A strand running along a protein's surface is an awkward thing to grip: its side chains stand out as ridges, while its backbone offers polar groups that are costly to bury without a partner. The site here combines such strands with loops, and mixes methionines, an isoleucine and a proline with charged residues. It belongs to the biotin carboxyl carrier protein subunit of acetyl-CoA carboxylase from Bacillales.

The target sequence is: MRIISSVSGTVNRLYVKEGQNVALNSIVAIIESMKMEIPIESNSVGKVIQLKVKIGEFVNEGDEIIELEK

The starting binder, a 94-residue minibinder, is: SRRRRELRRYREEYRRRLEELKRSGKPLDEKIRELEDIAEDMVDVLEKFGMYEEAEFVSKVMAQFIERVKKTRSPALLEFAIDWALRFLEEHMR

Here is the predicted structure of the unmutated complex.
Amino acid sequence: MRIISSVSGTVNRLYVKEGQNVALNSIVAIIESMKMEIPIESNSVGKVIQLKVKIGEFVNEGDEIIELEK
Amino acid sequence: SRRRRELRRYREEYRRRLEELKRSGKPLDEKIRELEDIAEDMVDVLEKFGMYEEAEFVSKVMAQFIERVKKTRSPALLEFAIDWALRFLEEHMR
């Protein structure tokens, strides 16, 4: 399962680590775009397999930021 | 400038409507519809002023928030969306 960024911007925060279980609709990241903070929520329940991005990294809309295993 | 003052007048109108909506005891569905209307009006005004990047941004983000509110039926998420829109006014319609 992939969690994607809904906007282009800079990763301002990551609230989860590899190996962590996440709940549906929990906030997993904050993307800063146009000086506004955009929360990214998990679309599923699962364990974080991999963080695809780091804090401070620029991402494009549609880029995978977190990979989950259900 | 006169153009800048007109933009600020729209900002004040939308701030008032958003703050009234936030305080409103209306049913959730009515509040959702009103937020949609306010967001659409904001997009139209931003486009009128040639602020196309800002218009596209607020349109996209507000549509995402509204979709989530409809799916979750969360009054708290609605309030977050209203606060986000208020912050957008302060940041981008100065």

Every structure and every statement about binding here comes from computation, not experiment.

The binder presents its third and fourth helices to the target. Its F57 lies against target S33, M34, M36 and I38, and its W84 covers M36 and I38 while hydrogen bonding to the backbone of E37. Binder F65 and F80 meet target P39, and binder K60, R68 and E91 form salt bridges with target E61, E41 and K35, respectively. A script picks the swaps, and each mutant is compared with the parent, the best design up to that point.

F65L is predicted to impair binding severely. In the parent, this helix 3 phenylalanine rests against target P39, whereas the mutant cannot be placed on the target with confidence. Aromatic faces pair well with proline rings, and leucine, though hydrophobic, probably lacks the breadth to do the same job.

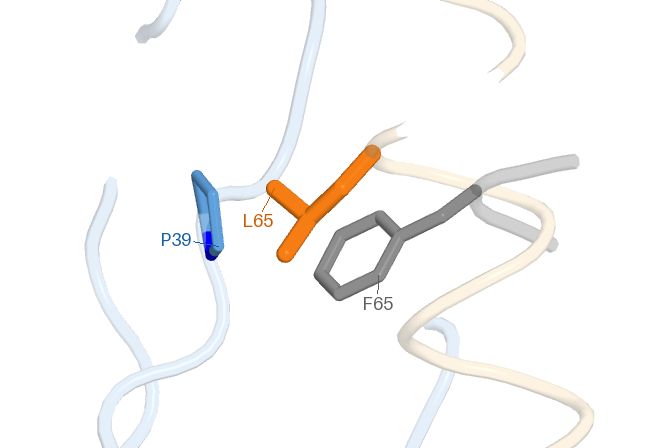
F65L beside target P39, with the old side chain in gray, the new one in orange and the target in blue. Here and below, any dashes link polar atoms that lie close in one sampled model; the text goes by what most predictions agree on, which may be fewer bonds.

With E6R+K71R+E91V, predicted binding is stronger, and this mutant becomes the parent. On helix 3, K71 has no lasting target contact, but R71 hydrogen bonds to target N25 and forms a salt bridge with E41, plausibly helped by arginine's reach and several donors. Binder R68 gives up its own bond to N25 and settles against E41. On helix 4, V91 still lies against target K35 and M36, without the glutamate's salt bridge. Binder position 6, on helix 1, makes no steady contact either way. The gain cannot be assigned to any one swap.

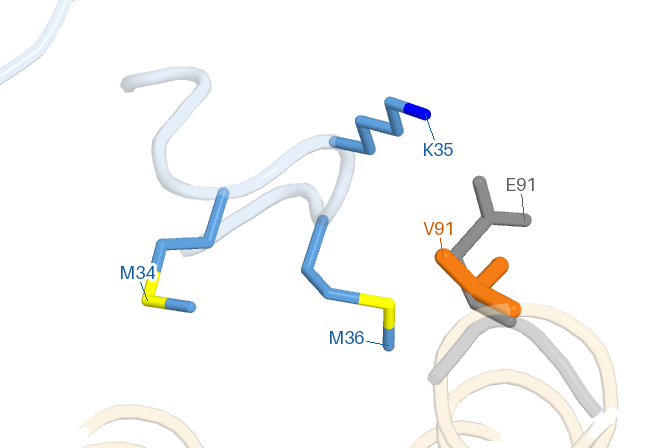
E91V with target M34, K35 and M36.

F57I+K60E+R71N sends computed binding sharply down, leaving no reliable model of the complex. These helix 3 swaps remove the ring from the target's M34, M36 and I38 patch, put an acid where lysine pairs with target E61, and shorten the side chain that reaches N25 and E41. Any of them could be costly.

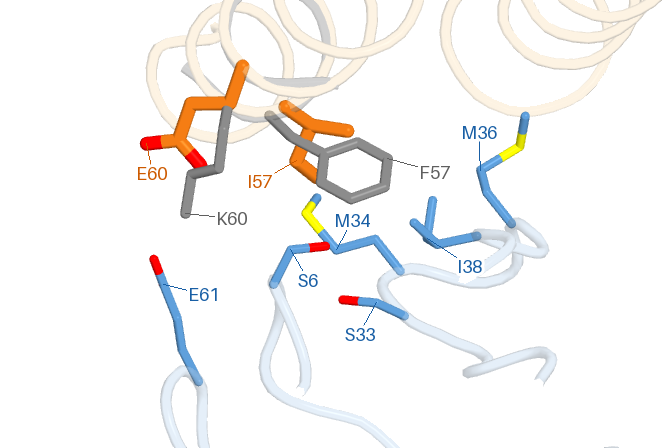
F57I and K60E laid onto the parent's pose, with target S6, S33, M34, M36, I38 and E61.

For F57A, predicted binding is far weaker, and again the binder finds no convincing position. This time the ring is tested alone. A methyl group cannot span the surface from target S33 to I38, so the swap likely leaves a hole in the middle of the hydrophobic interface.

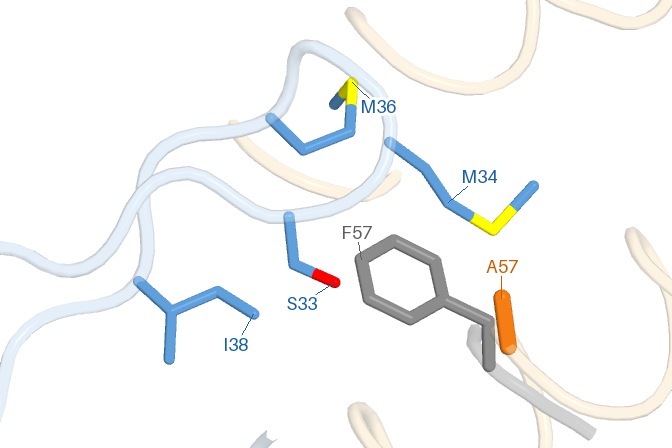
F57A with target S33, M34, M36 and I38.

F57K+R68A+R87L is predicted to impair binding heavily, and the mutant's placement is uncertain. Lysine brings a charge to the nonpolar patch that F57 covers, alanine cannot keep R68's salt bridge with target E41, and leucine replaces the helix 4 arginine lying along target M36. Losing the ring may be explanation enough, so little can be learned about the other swaps.

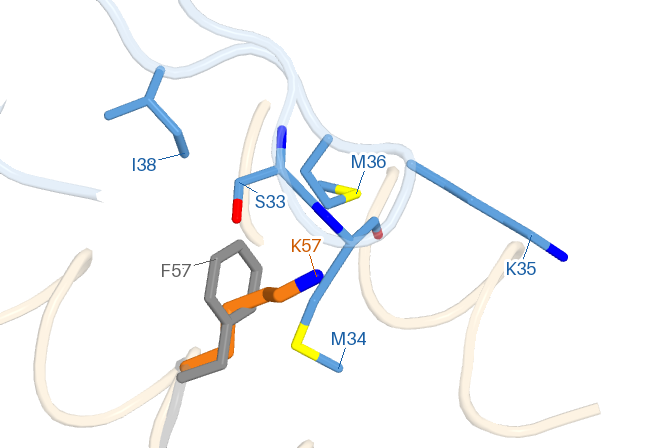
F57K laid onto the parent's pose, with target S33, M34, K35, M36 and I38.

Computed binding goes up with V61I+Q64M, and both helix 3 swaps are carried forward. Binder I61 keeps the valine's contact with target I38 and brings an extra carbon. At position 64, the glutamine's hydrogen bond to target S6 gives way to a methionine resting on I38. Fuller nonpolar cover of I38 may outweigh the lost bond, though the swaps' separate shares are unknown.

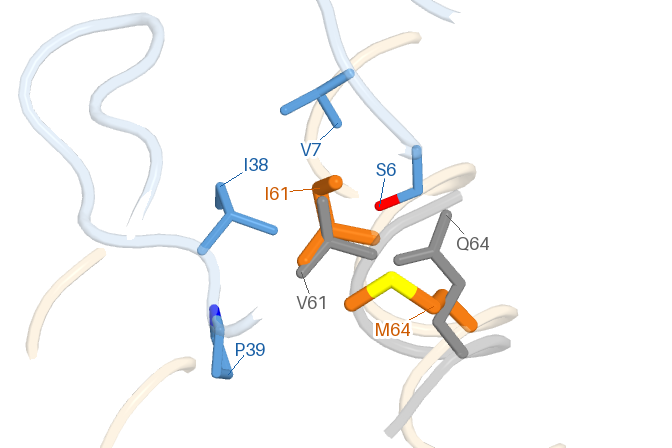
V61I and Q64M with target S6, V7, I38 and P39.

M64W+F80V makes predicted binding much weaker. Where M64 meets target I38, the bulky tryptophan lies against P39 and E41 instead. On helix 4, valine fails to keep the contact that F80 makes with P39, and binder R68 loses the hydrogen bond it makes to the P39 backbone in the parent. A new ring near this proline apparently does not make up for the disturbance around it.

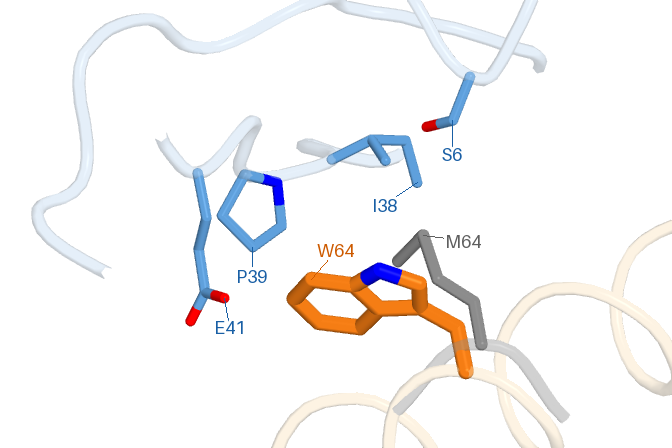
M64W with target S6, I38, P39 and E41.

K60Y+R68P+T72I is predicted to impair binding greatly. Tyrosine keeps the lysine's hydrogen bond to the backbone of target S6, touches V7, and trades the salt bridge with E61 for a hydrogen bond. P68, however, loses the arginine's hold on target P39 and E41, and I72 loses the threonine's faint touch on N25. Binder M64 also leaves I38, and R71 no longer pairs with E41. Proline could distort helix 3 and cause these wider losses, but it is not tested alone.

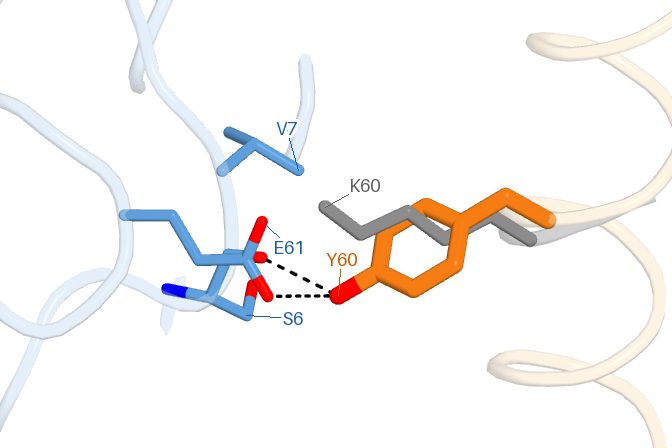
K60Y with target S6, V7 and E61.

With E53S+F57I+T72H, computed binding drops steeply, and no dependable pose emerges. In the parent, E53 leans on target M34 and T72 only grazes N25. The likeliest cause is the change at 57, since a branched isoleucine lacks the ring's broad face, although the other helix 3 swaps may contribute.

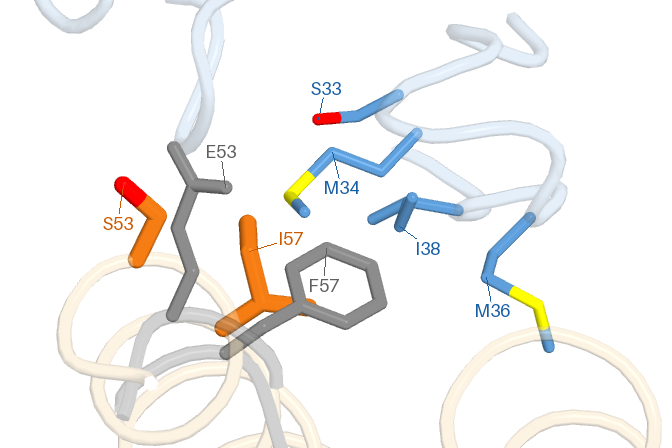
E53S and F57I with target S33, M34, M36 and I38.

Predicted binding is far weaker for R71Q+F88D. The shorter, neutral glutamine loses the salt bridge with target E41. On helix 4, F88 only brushes target M36, while D88 presses a charge against that nonpolar side chain. Binder M64 shifts from I38 to S6, and R68 loses both its bond to the P39 backbone and its close fit against E41. Removing a large ring might also unsettle the binder's own fold.

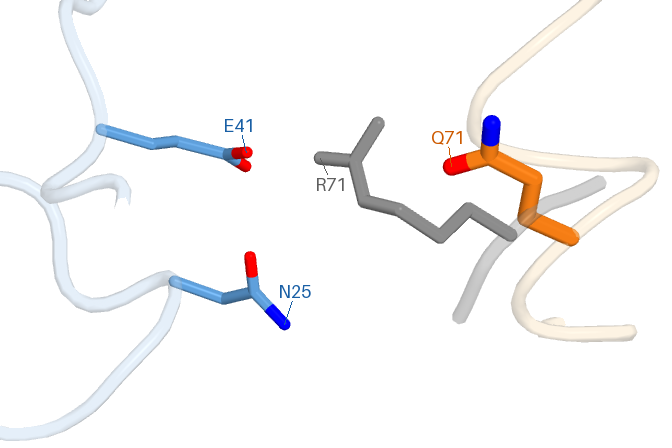
R71Q with target N25 and E41.

E20G leaves computed binding essentially unchanged, and the parent is kept. This helix 1 position has no steady contact with the target before or after. Glycine generally destabilizes helices, but any such cost does not show in this comparison.

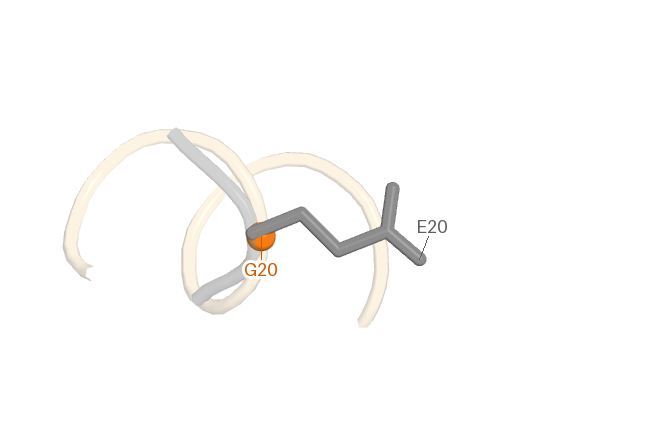
E20G, with no target residue close enough to be drawn.

R68M is predicted to impair binding. Methionine still lies against target E41, but it can form neither the salt bridge with that residue nor the hydrogen bond to the P39 backbone. Because this swap comes alone, it suggests that arginine's charged, hydrogen-bonding tip matters beyond the bulk of its chain.

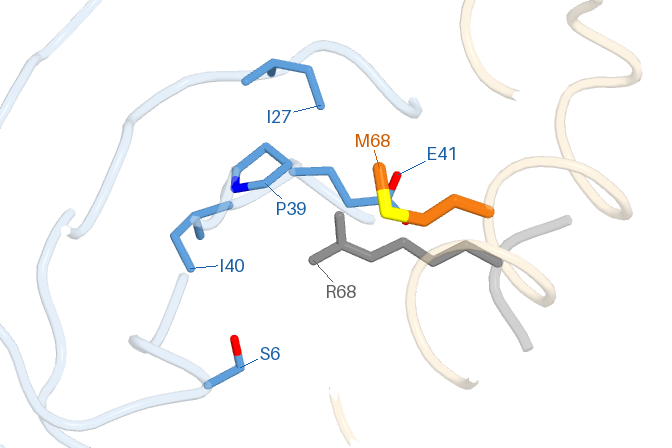
R68M with target S6, I27, P39, I40 and E41.

E54D+R87L brings a large fall in computed binding. Binder position 54, on helix 3, skims target M34 with either acid, and L87 rests on M36 as the arginine does. The contacts do not explain this result, and neither swap can be singled out.

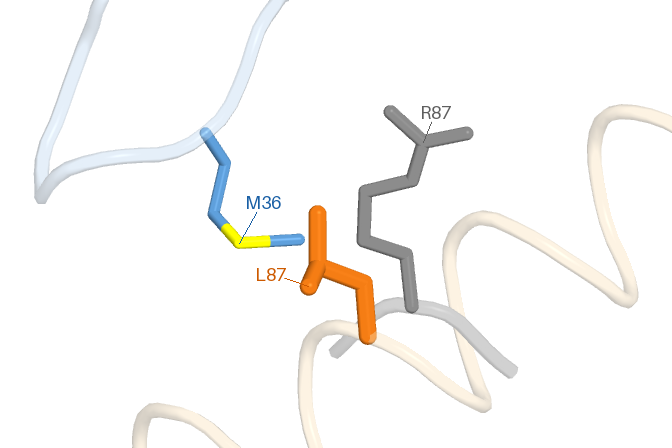
R87L with target M36.

L77K is predicted to improve binding and is carried into the parent. On helix 4, the leucine makes only glancing contact with target E41. Lysine forms a salt bridge with it and hydrogen bonds to the backbone of N25, joining binder R68 and R71 at this polar end of the site. The gain comes even though binder M64 loses its contact with I38, which suggests that the new polar pairing is worth more.

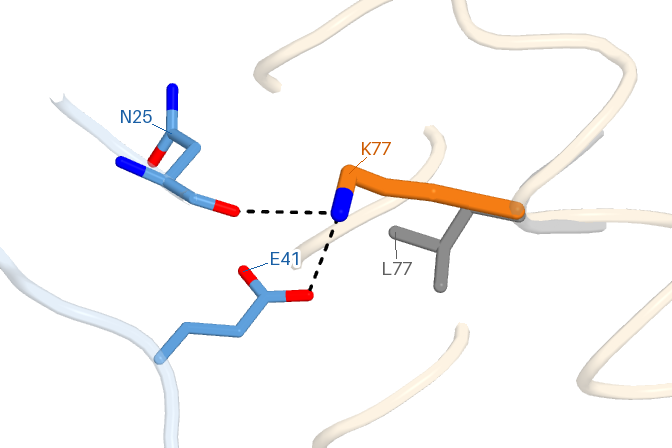
L77K with target N25 and E41.

For F57S+I61M, predicted binding is much weaker. Of the whole patch that the phenylalanine covers, serine retains just a light touch on target M34. Binder M61 meets I38 as isoleucine does, so the missing ring is the more plausible cause, in line with the other replacements at 57.

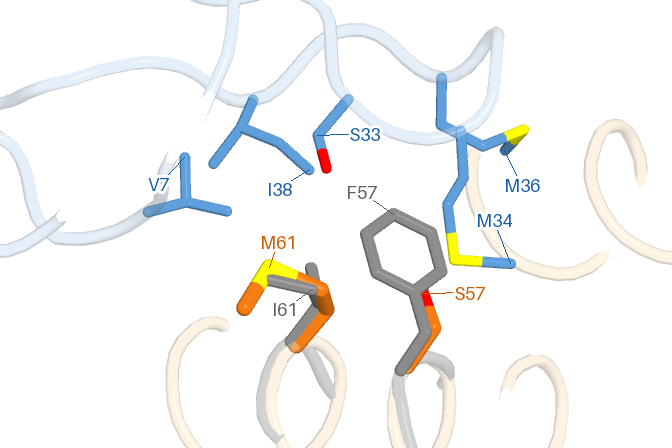
F57S and I61M with target V7, S33, M34, M36 and I38.

R68K+R71Q+F88L drives computed binding far down. K68 keeps a salt bridge with target E41 and bonds to N25, but lets go of the P39 backbone, while Q71 loses both N25 and E41. L88 sits more closely on target M36 than F88 does. Elsewhere, binder K60 moves against E61, H92 leaves M36, and W84 gains contact with E37 and P39 but loses its hydrogen bond to the E37 backbone. The added packing seems a poor exchange for the lost polar bonds, though no swap is isolated.

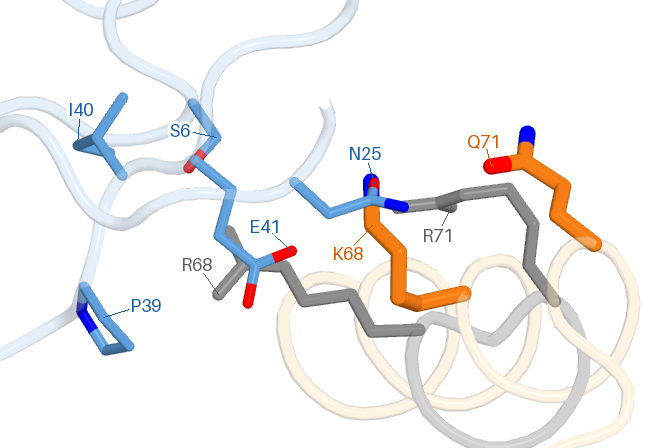
R68K and R71Q with target S6, N25, P39, I40 and E41.

The best design overall carries E6R+V61I+Q64M+K71R+L77K+E91V. Its predicted binding is far stronger than that of the starting binder, and its interface is modelled with confidence.

Its sequence is: SRRRRRLRRYREEYRRRLEELKRSGKPLDEKIRELEDIAEDMVDVLEKFGMYEEAEFVSKIMAMFIERVKRTRSPAKLEFAIDWALRFLEVHMR

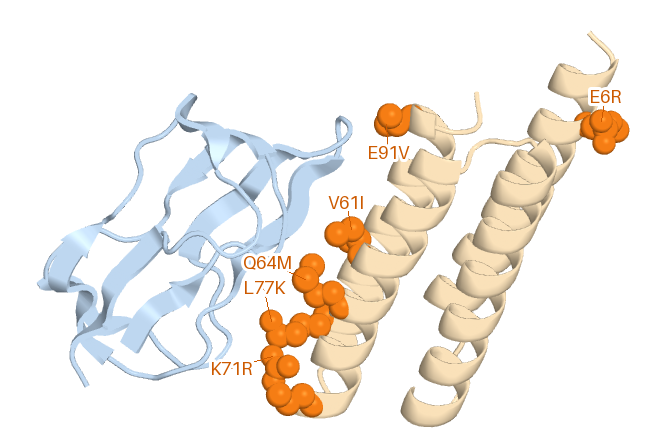
The final complex, with the target in pale blue, the binder in pale orange and the side chains that differ from the start as orange spheres.

The predictions favor a binder that covers the target's hydrophobic stretch with aromatic rings. Binder F57, over target M34, M36 and I38, and F65, against P39, have the most direct support. F80 on P39 and I61 on I38 extend that cover. W84 and H92 lie on the methionines and hydrogen bond to the target backbone, although neither is tested by a swap.

Around target E41 and N25, the predictions favor long, positively charged hydrogen-bond donors: arginine at binder 68, lysine at 77 and, on less direct evidence, arginine at 71. Binder K60 keeps a salt bridge with target E61, whereas the one with K35 appears dispensable. The changes to avoid are replacing the ring at 57 or 65 with a nonaromatic side chain and removing the charge at 68. Mutants that include proline in helix 3, a small residue at 80, leucine at 87 or loss of the ring at 88 also have much weaker predicted binding, but those swaps are seen only in combination with others.